User: The target is a DUF4286 family protein: MAKYVFVVLSNSVSDDVDDEFNEWYSGIHVPDFLQFDSVLSARRFTRAEHQFLPSDDALGRRYLAIYEVETDDPAALFEDVHAARVDGRIRPTETIQRDPPPITMLFELTEGPVS

The starting binder is a nanobody: EVQLVESGGGLVQAGGSLGLSCSASGLTFSRYIMGWYRQAPGKQREFVARISIYGTTTYADTVKGRFTISRDNAKNTVYLQMNSLKPEDTAVYYCSSFGLYDPDYWGQGTLVTVSS

This is the structural model for those sequences.
Amino acid sequence: MAKYVFVVLSNSVSDDVDDEFNEWYSGIHVPDFLQFDSVLSARRFTRAEHQFLPSDDALGRRYLAIYEVETDDPAALFEDVHAARVDGRIRPTETIQRDPPPITMLFELTEGPVS
Amino acid sequence: EVQLVESGGGLVQAGGSLGLSCSASGLTFSRYIMGWYRQAPGKQREFVARISIYGTTTYADTVKGRFTISRDNAKNTVYLQMNSLKPEDTAVYYCSSFGLYDPDYWGQGTLVTVSS
Repeated sequence: MAKYVFVVLSNSVSDDVDDEFNEWYSGIHVPDFLQFDSVLSARRFTRAEHQFLPSDDALGRRYLAIYEVETDDPAALFEDVHAARVDGRIRPTETIQRDPPPITMLFELTEGPVS
Repeated sequence: EVQLVESGGGLVQAGGSLGLSCSASGLTFSRYIMGWYRQAPGKQREFVARISIYGTTTYADTVKGRFTISRDNAKNTVYLQMNSLKPEDTAVYYCSSFGLYDPDYWGQGTLVTVSS
């Protein structure tokens, strides 16, 4: 099986719903994603105040989720994820910013870990 | 504002064919799963067909082999070709869209009546 990280960068719609967004993300959304056997773990991050380049916010997203994925068929996994959303097995929120939308990307493991 | 607008409904004889279309606006169409659902009078809305963002199709058992869902991302349109129609296919047909991080969107429906 190949190893990947599935990366999701997102915002809440406003500061007023940020607590609700984070509660949904950690308490509902992440567990819903972990239902898939191919999704092994998840970590969530908030954009740090200090960045390598000053004032760099090219992505425009405050929150990052990283899912560790192992699968022979990532397209089949994503079909299952979409079906789960339709079937209610992945529960949505009104608190996630949709314009601009979340940024998603699948990265395949090239090397690692190194030390 | 997201809008889904169905068209193509009407009266058709049993055994006949009818094509439905659904035009979408206010969303990046190629990023959404599109579906067709139907609701007969006095019944719950039921799944008919779905097409993924990758083009994979899924059908309810009751329509498999008779109905074909397709999409044209350049025209922001999803289609339902209905062949070998039966009176039990009579319903209001709803177009729907689904995204991982979006609410479900629904059209207002188009009536299909299949007469004996």

How does it sit on the target?

Reply: The structures and changes in binding described here are all predictions, not measurements. Numbering is sequential along each chain, with no antibody scheme.

The binder's I33, R50, I53, Y54 and F98 lie along a target helix bearing F78, E79, H82 and V86, while its S52 and T56 hydrogen-bond to E79. In CDR3, L100 meets target F33, V81 and I90, and Y101 nestles among target V8, W24, H29, I96 and P102. Binder D102 and D104 form salt bridges with target R98 and R85, respectively.

User: What does the first trial, I53R/Y101F, do?

Reply: The predicted effect is strongly negative, so the starting design remains the running best. I53R puts a charge where isoleucine lay against target H82, and Y101F removes the hydroxyl that can hydrogen-bond to target H29. The variant cannot be placed reliably, and neither replacement can be blamed alone.

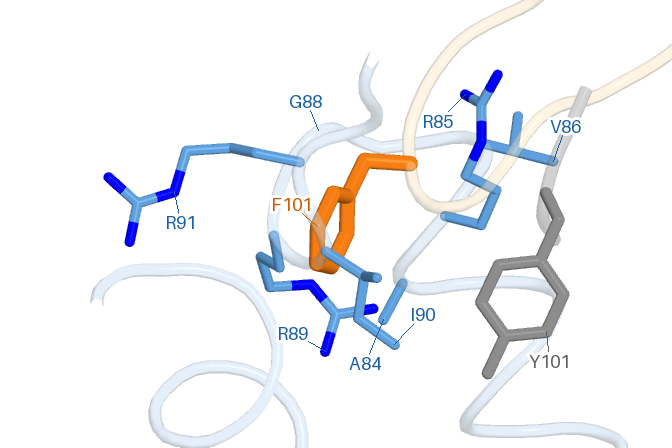
Y101F is overlaid on the earlier pose with target R85, V86 and I90, the old side chain gray, the new one orange and the target blue. Each close-up shows one of several predicted models, with close polar atoms joined by dashes; some don't hold up in repeat predictions, and the text doesn't count them.

User: What about R31W in CDR1?

Reply: It has a negative predicted effect and is set aside. Arginine has no stable partner, whereas tryptophan reaches target P101. CDR3 also shifts, gaining target T93 and E94 but losing F33, V8 and the backbone hydrogen bond from binder L100 to R85. Those losses may outweigh the gains.

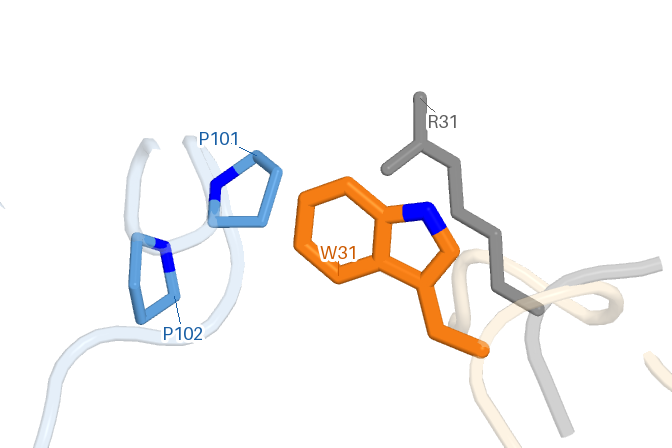
R31W is shown with target P101 and P102.

User: And R31W/D102W?

Reply: The predicted effect is positive, and this becomes the running best. W31 lies against target P101 and P102. In CDR3, W102 gives up the salt bridge to target R98, but rests on I96, R98 and P102 and hydrogen-bonds to the I96 backbone. Since R31W alone is unfavorable, D102W makes the difference, probably by covering nonpolar surface with a ring that also donates a hydrogen bond.

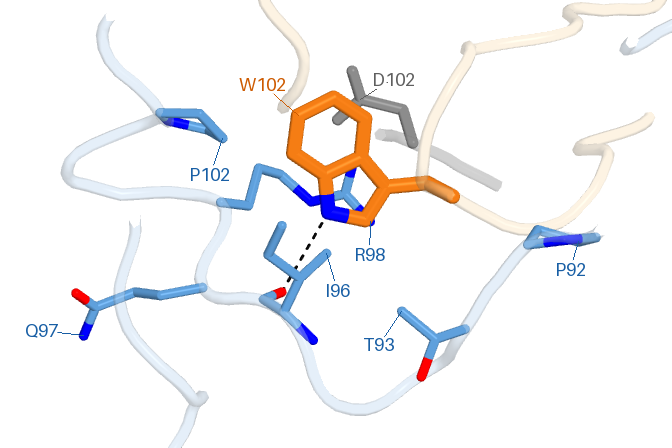
D102W appears with target I96, R98 and P102.

User: How does G26D/P103R fare?

Reply: This pair is carried forward with a positive predicted effect. Binder position 26 only grazes target R98 before and after, while R103 trades proline's contact with target T93 and E94 for a loose approach to R85, P92 and E94. These contacts do not explain the gain.

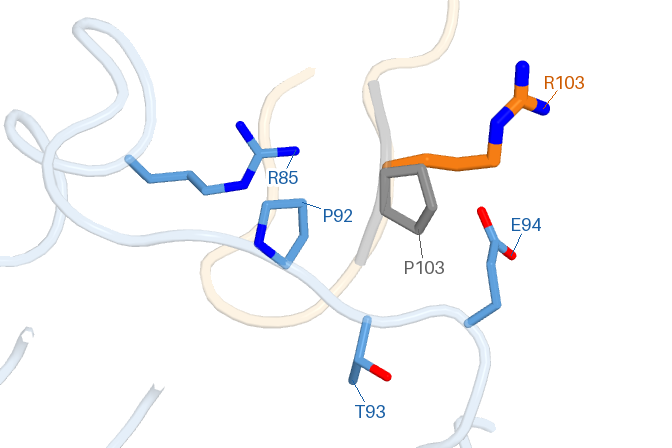
P103R is drawn with target R85, P92, T93 and E94.

User: What happens with Y54V in CDR2?

Reply: The predicted effect is negative, so Y54 stays. Its ring lies against target F78 and E79, whereas valine hardly reaches E79. The shorter side chain probably covers too little of the helix.

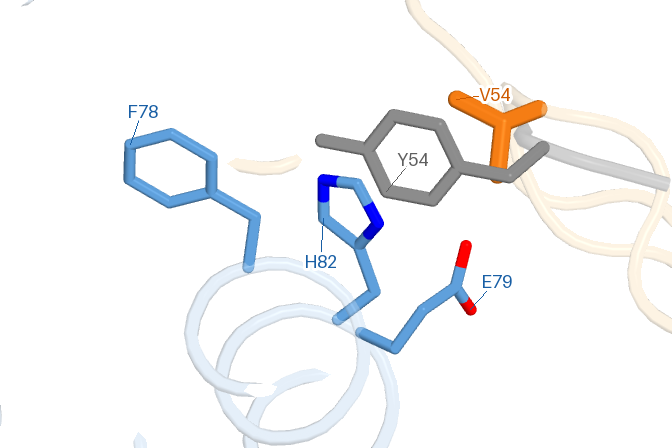
Y54V is shown beside target F78, E79 and H82.

User: And next door, I53P?

Reply: Here the predicted effect is positive, giving a new running best. Proline keeps isoleucine's contact with target H82. Binder Y54 draws away from F78 and E79, but T56 settles against target E79, W31 reaches target T104, and D26 forms a salt bridge with target R98. Proline's restricted backbone may shape CDR2 in a way that reseats the binder.

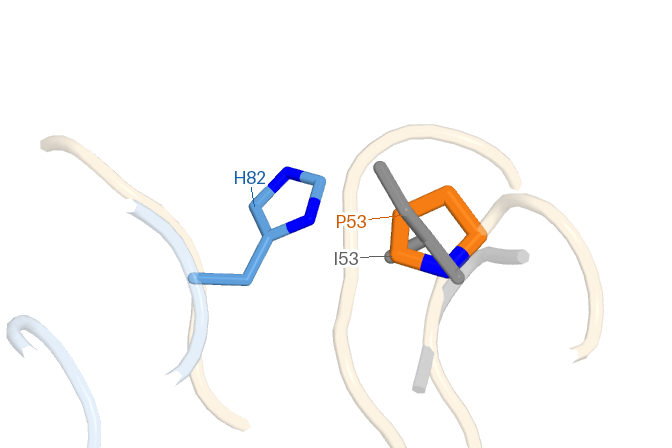
I53P appears with target H82.

User: What does L100P do in CDR3?

Reply: Its predicted effect is strongly negative, and L100 is retained. Leucine rests against target I90, while the proline variant has no dependable placement. Proline may distort the loop beside binder G99, whose backbone bonds to target R85.

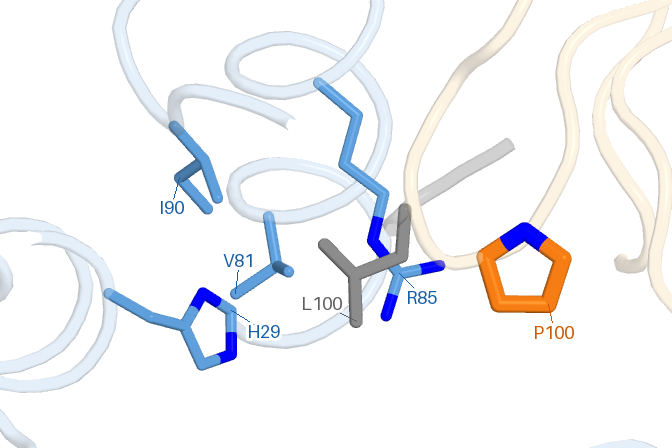
L100P is drawn with target H29, V81, R85 and I90.

User: How about I33V in CDR1?

Reply: The replacement joins the running best, as its predicted effect is positive. Valine touches target H82 and V86 just as isoleucine does, so the contacts offer no clear reason. A slightly smaller branched group may fit the helix more comfortably.

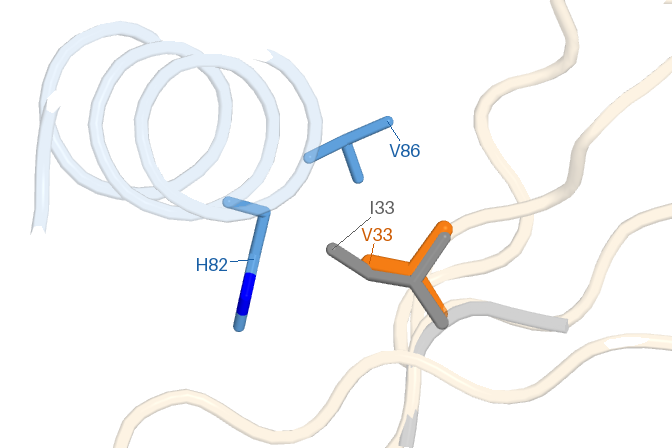
I33V is shown with target H82 and V86.

User: What comes of T28V/R103K?

Reply: The predicted effect is about neutral, and neither is kept. Valine meets target P101 as threonine does, and lysine, like arginine, only skims target R85, P92 and E94. Preserving shape at one site and charge at the other seems to change little.

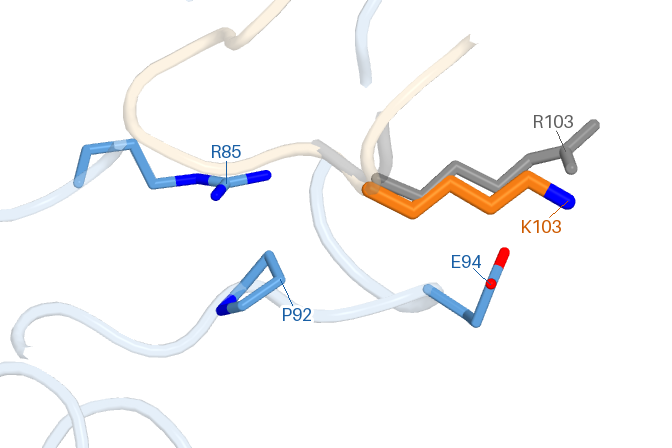
R103K appears with target R85, P92 and E94.

User: And the trial with Y101M?

Reply: The predicted effect is negative, leaving Y101 in place. Methionine preserves contact with target W24, I96 and P102 and the backbone hydrogen bond to T93, but loses H29. A flexible chain probably fills this pocket less well than tyrosine's broad ring.

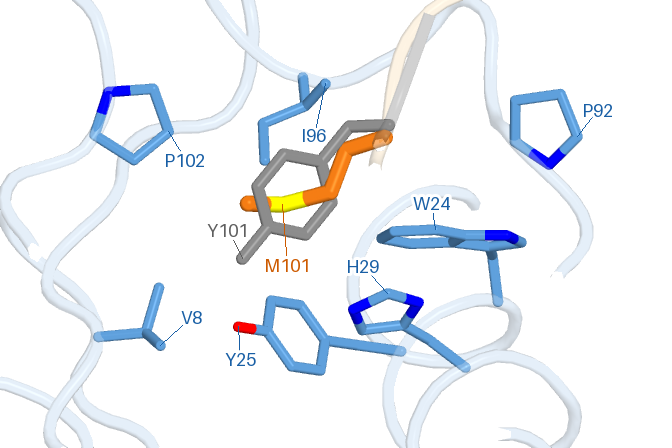
Y101M is drawn among target W24, H29, I96 and P102.

User: What about V33A?

Reply: That has a negative predicted effect, so V33 stays. Alanine loses target H82 and V86, although binder L100 picks up target V81. With valine ahead of both isoleucine and alanine, this site appears to prefer an intermediate size.

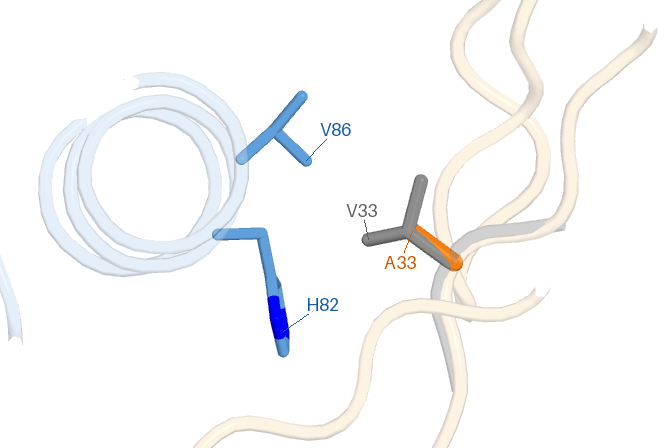
V33A is shown beside target H82 and V86.

User: How does D26R/P53A turn out?

Reply: The predicted effect is strongly negative, and the pair is dropped. R26 loses aspartate's salt bridge and backbone hydrogen bond to target R98, bringing a like charge instead. A53 loses target H82. Binder Y54 returns to the helix, but W31 leaves target T104 and Y101 leaves target W24. Charge repulsion and a looser CDR2 could both contribute.

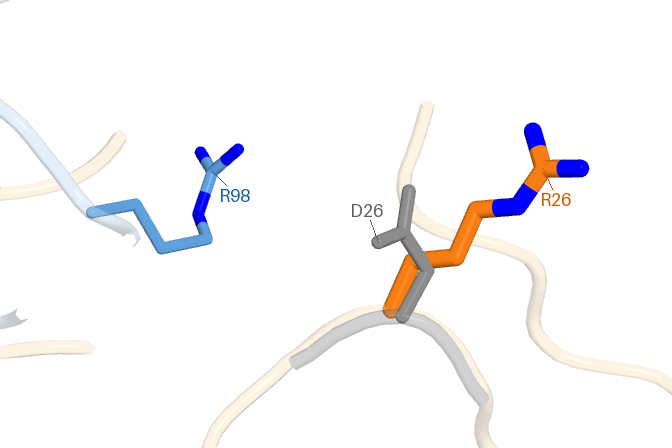
D26R appears with target R98.

User: What does Y54M/T56K do?

Reply: With an essentially neutral predicted effect, it leaves the running best unchanged. M54 leans on target E79, which tyrosine only brushes. K56 stays against E79 without threonine's hydrogen bond, and binder D26 loses its salt bridge. The gains and losses may cancel.

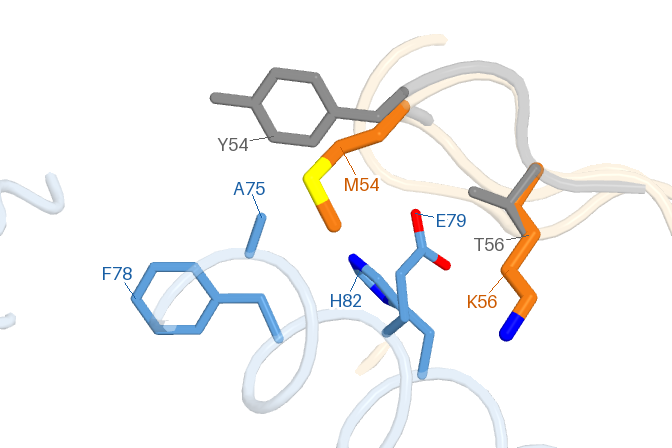
Y54M/T56K is drawn with target F78, E79 and H82.

User: And L100I?

Reply: The predicted effect is roughly neutral, so leucine stays. Isoleucine exchanges target I90 for V81, H82 and R85, while the binder loses touch with target T104 and W24 elsewhere. Unlike proline, it seems to offer a comparable nonpolar fit without upsetting the loop.

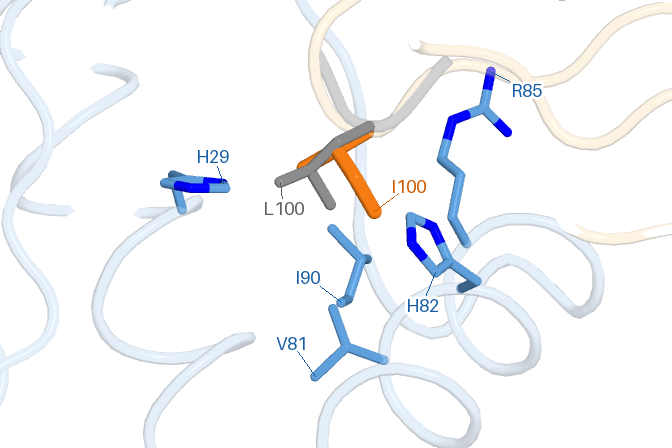
L100I is shown with target V81, H82, R85 and I90.

User: What happens with D26E/R103N?

Reply: This trial gives a negative predicted effect and is not carried forward. N103 gains a hydrogen bond to target E94, but E26 loses aspartate's bonds to target R98 despite having the same charge. Side-chain length may matter at 26, though the pairing leaves that uncertain.

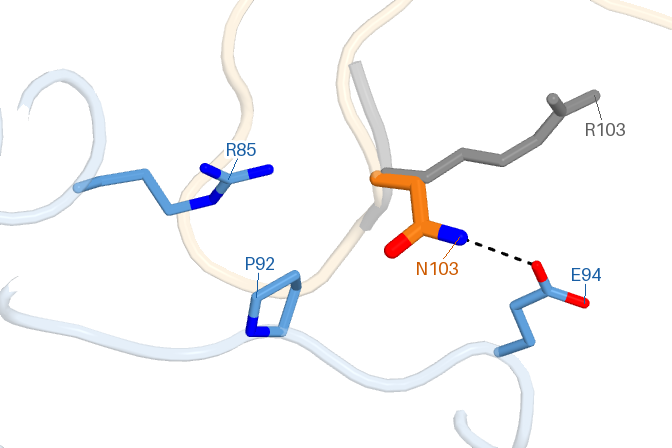
R103N appears with target R85, P92 and E94.

User: How about W102N?

Reply: The predicted effect is negative by a large margin, and W102 remains. Asparagine keeps the backbone bond to target R85 and still touches R98, but loses I96 and P102, including the hydrogen bond to the I96 backbone. This supports the idea that the large ring anchors CDR3 on the target loop.

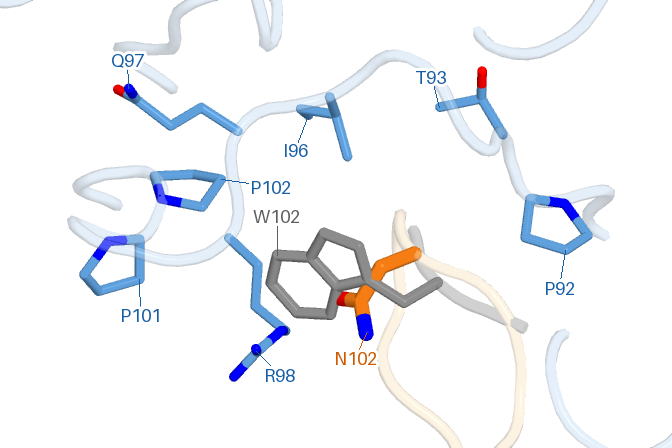
W102N is drawn with target I96, R98 and P102.

User: And T56E/Y105T?

Reply: Its predicted effect is negative, so neither replacement is kept. E56 loses threonine's hydrogen bond and sets an acid against target E79, while T105 loses tyrosine's faint contact with target R98. Binder Y32 gains a hydrogen bond to R98, but D26 loses its backbone bond there and W102 its bond to target I96. Repulsion at E79 is plausible, though not isolated.

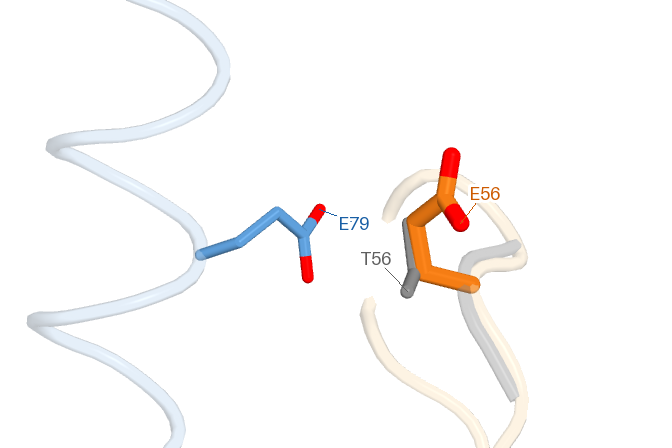
T56E is shown beside target E79.

User: Which design is best overall, and what does this target want?

Reply: The best carries G26D/R31W/I33V/I53P/D102W/P103R. Its predicted binding is far better than the starting design's, and its interface is modelled with confidence.

Its sequence is: EVQLVESGGGLVQAGGSLGLSCSASDLTFSWYVMGWYRQAPGKQREFVARISPYGTTTYADTVKGRFTISRDNAKNTVYLQMNSLKPEDTAVYYCSSFGLYWRDYWGQGTLVTVSS

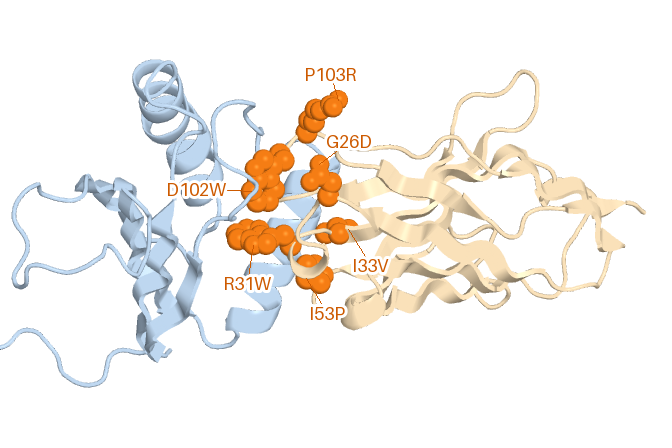
The final complex has the target in pale blue and the binder in pale orange, with side chains that differ from the start as orange spheres.

The predictions favor a CDR3 built around large aromatic side chains: tyrosine at 101 for the pocket lined by target W24 and H29, and tryptophan at 102 against target I96, R98 and P102. Leucine or isoleucine suits binder position 100, while binder G99 and D104 hold target R85.

Along the target helix, they favor compact nonpolar residues, with valine at binder 33 and proline at 53 against H82, alongside S52 and T56 bonding to E79. In CDR1, the best design pairs D26 with target R98 and lays W31 over target P101 and P102, though neither replacement is shown to help alone.

The predictions argue against proline at binder 100, alanine at 33, and trading the rings at 101 and 102 for smaller groups. Less certainly, since those trials involve paired replacements, they also disfavor a positive charge at 26 near target R98 and a negative one at 56 near target E79.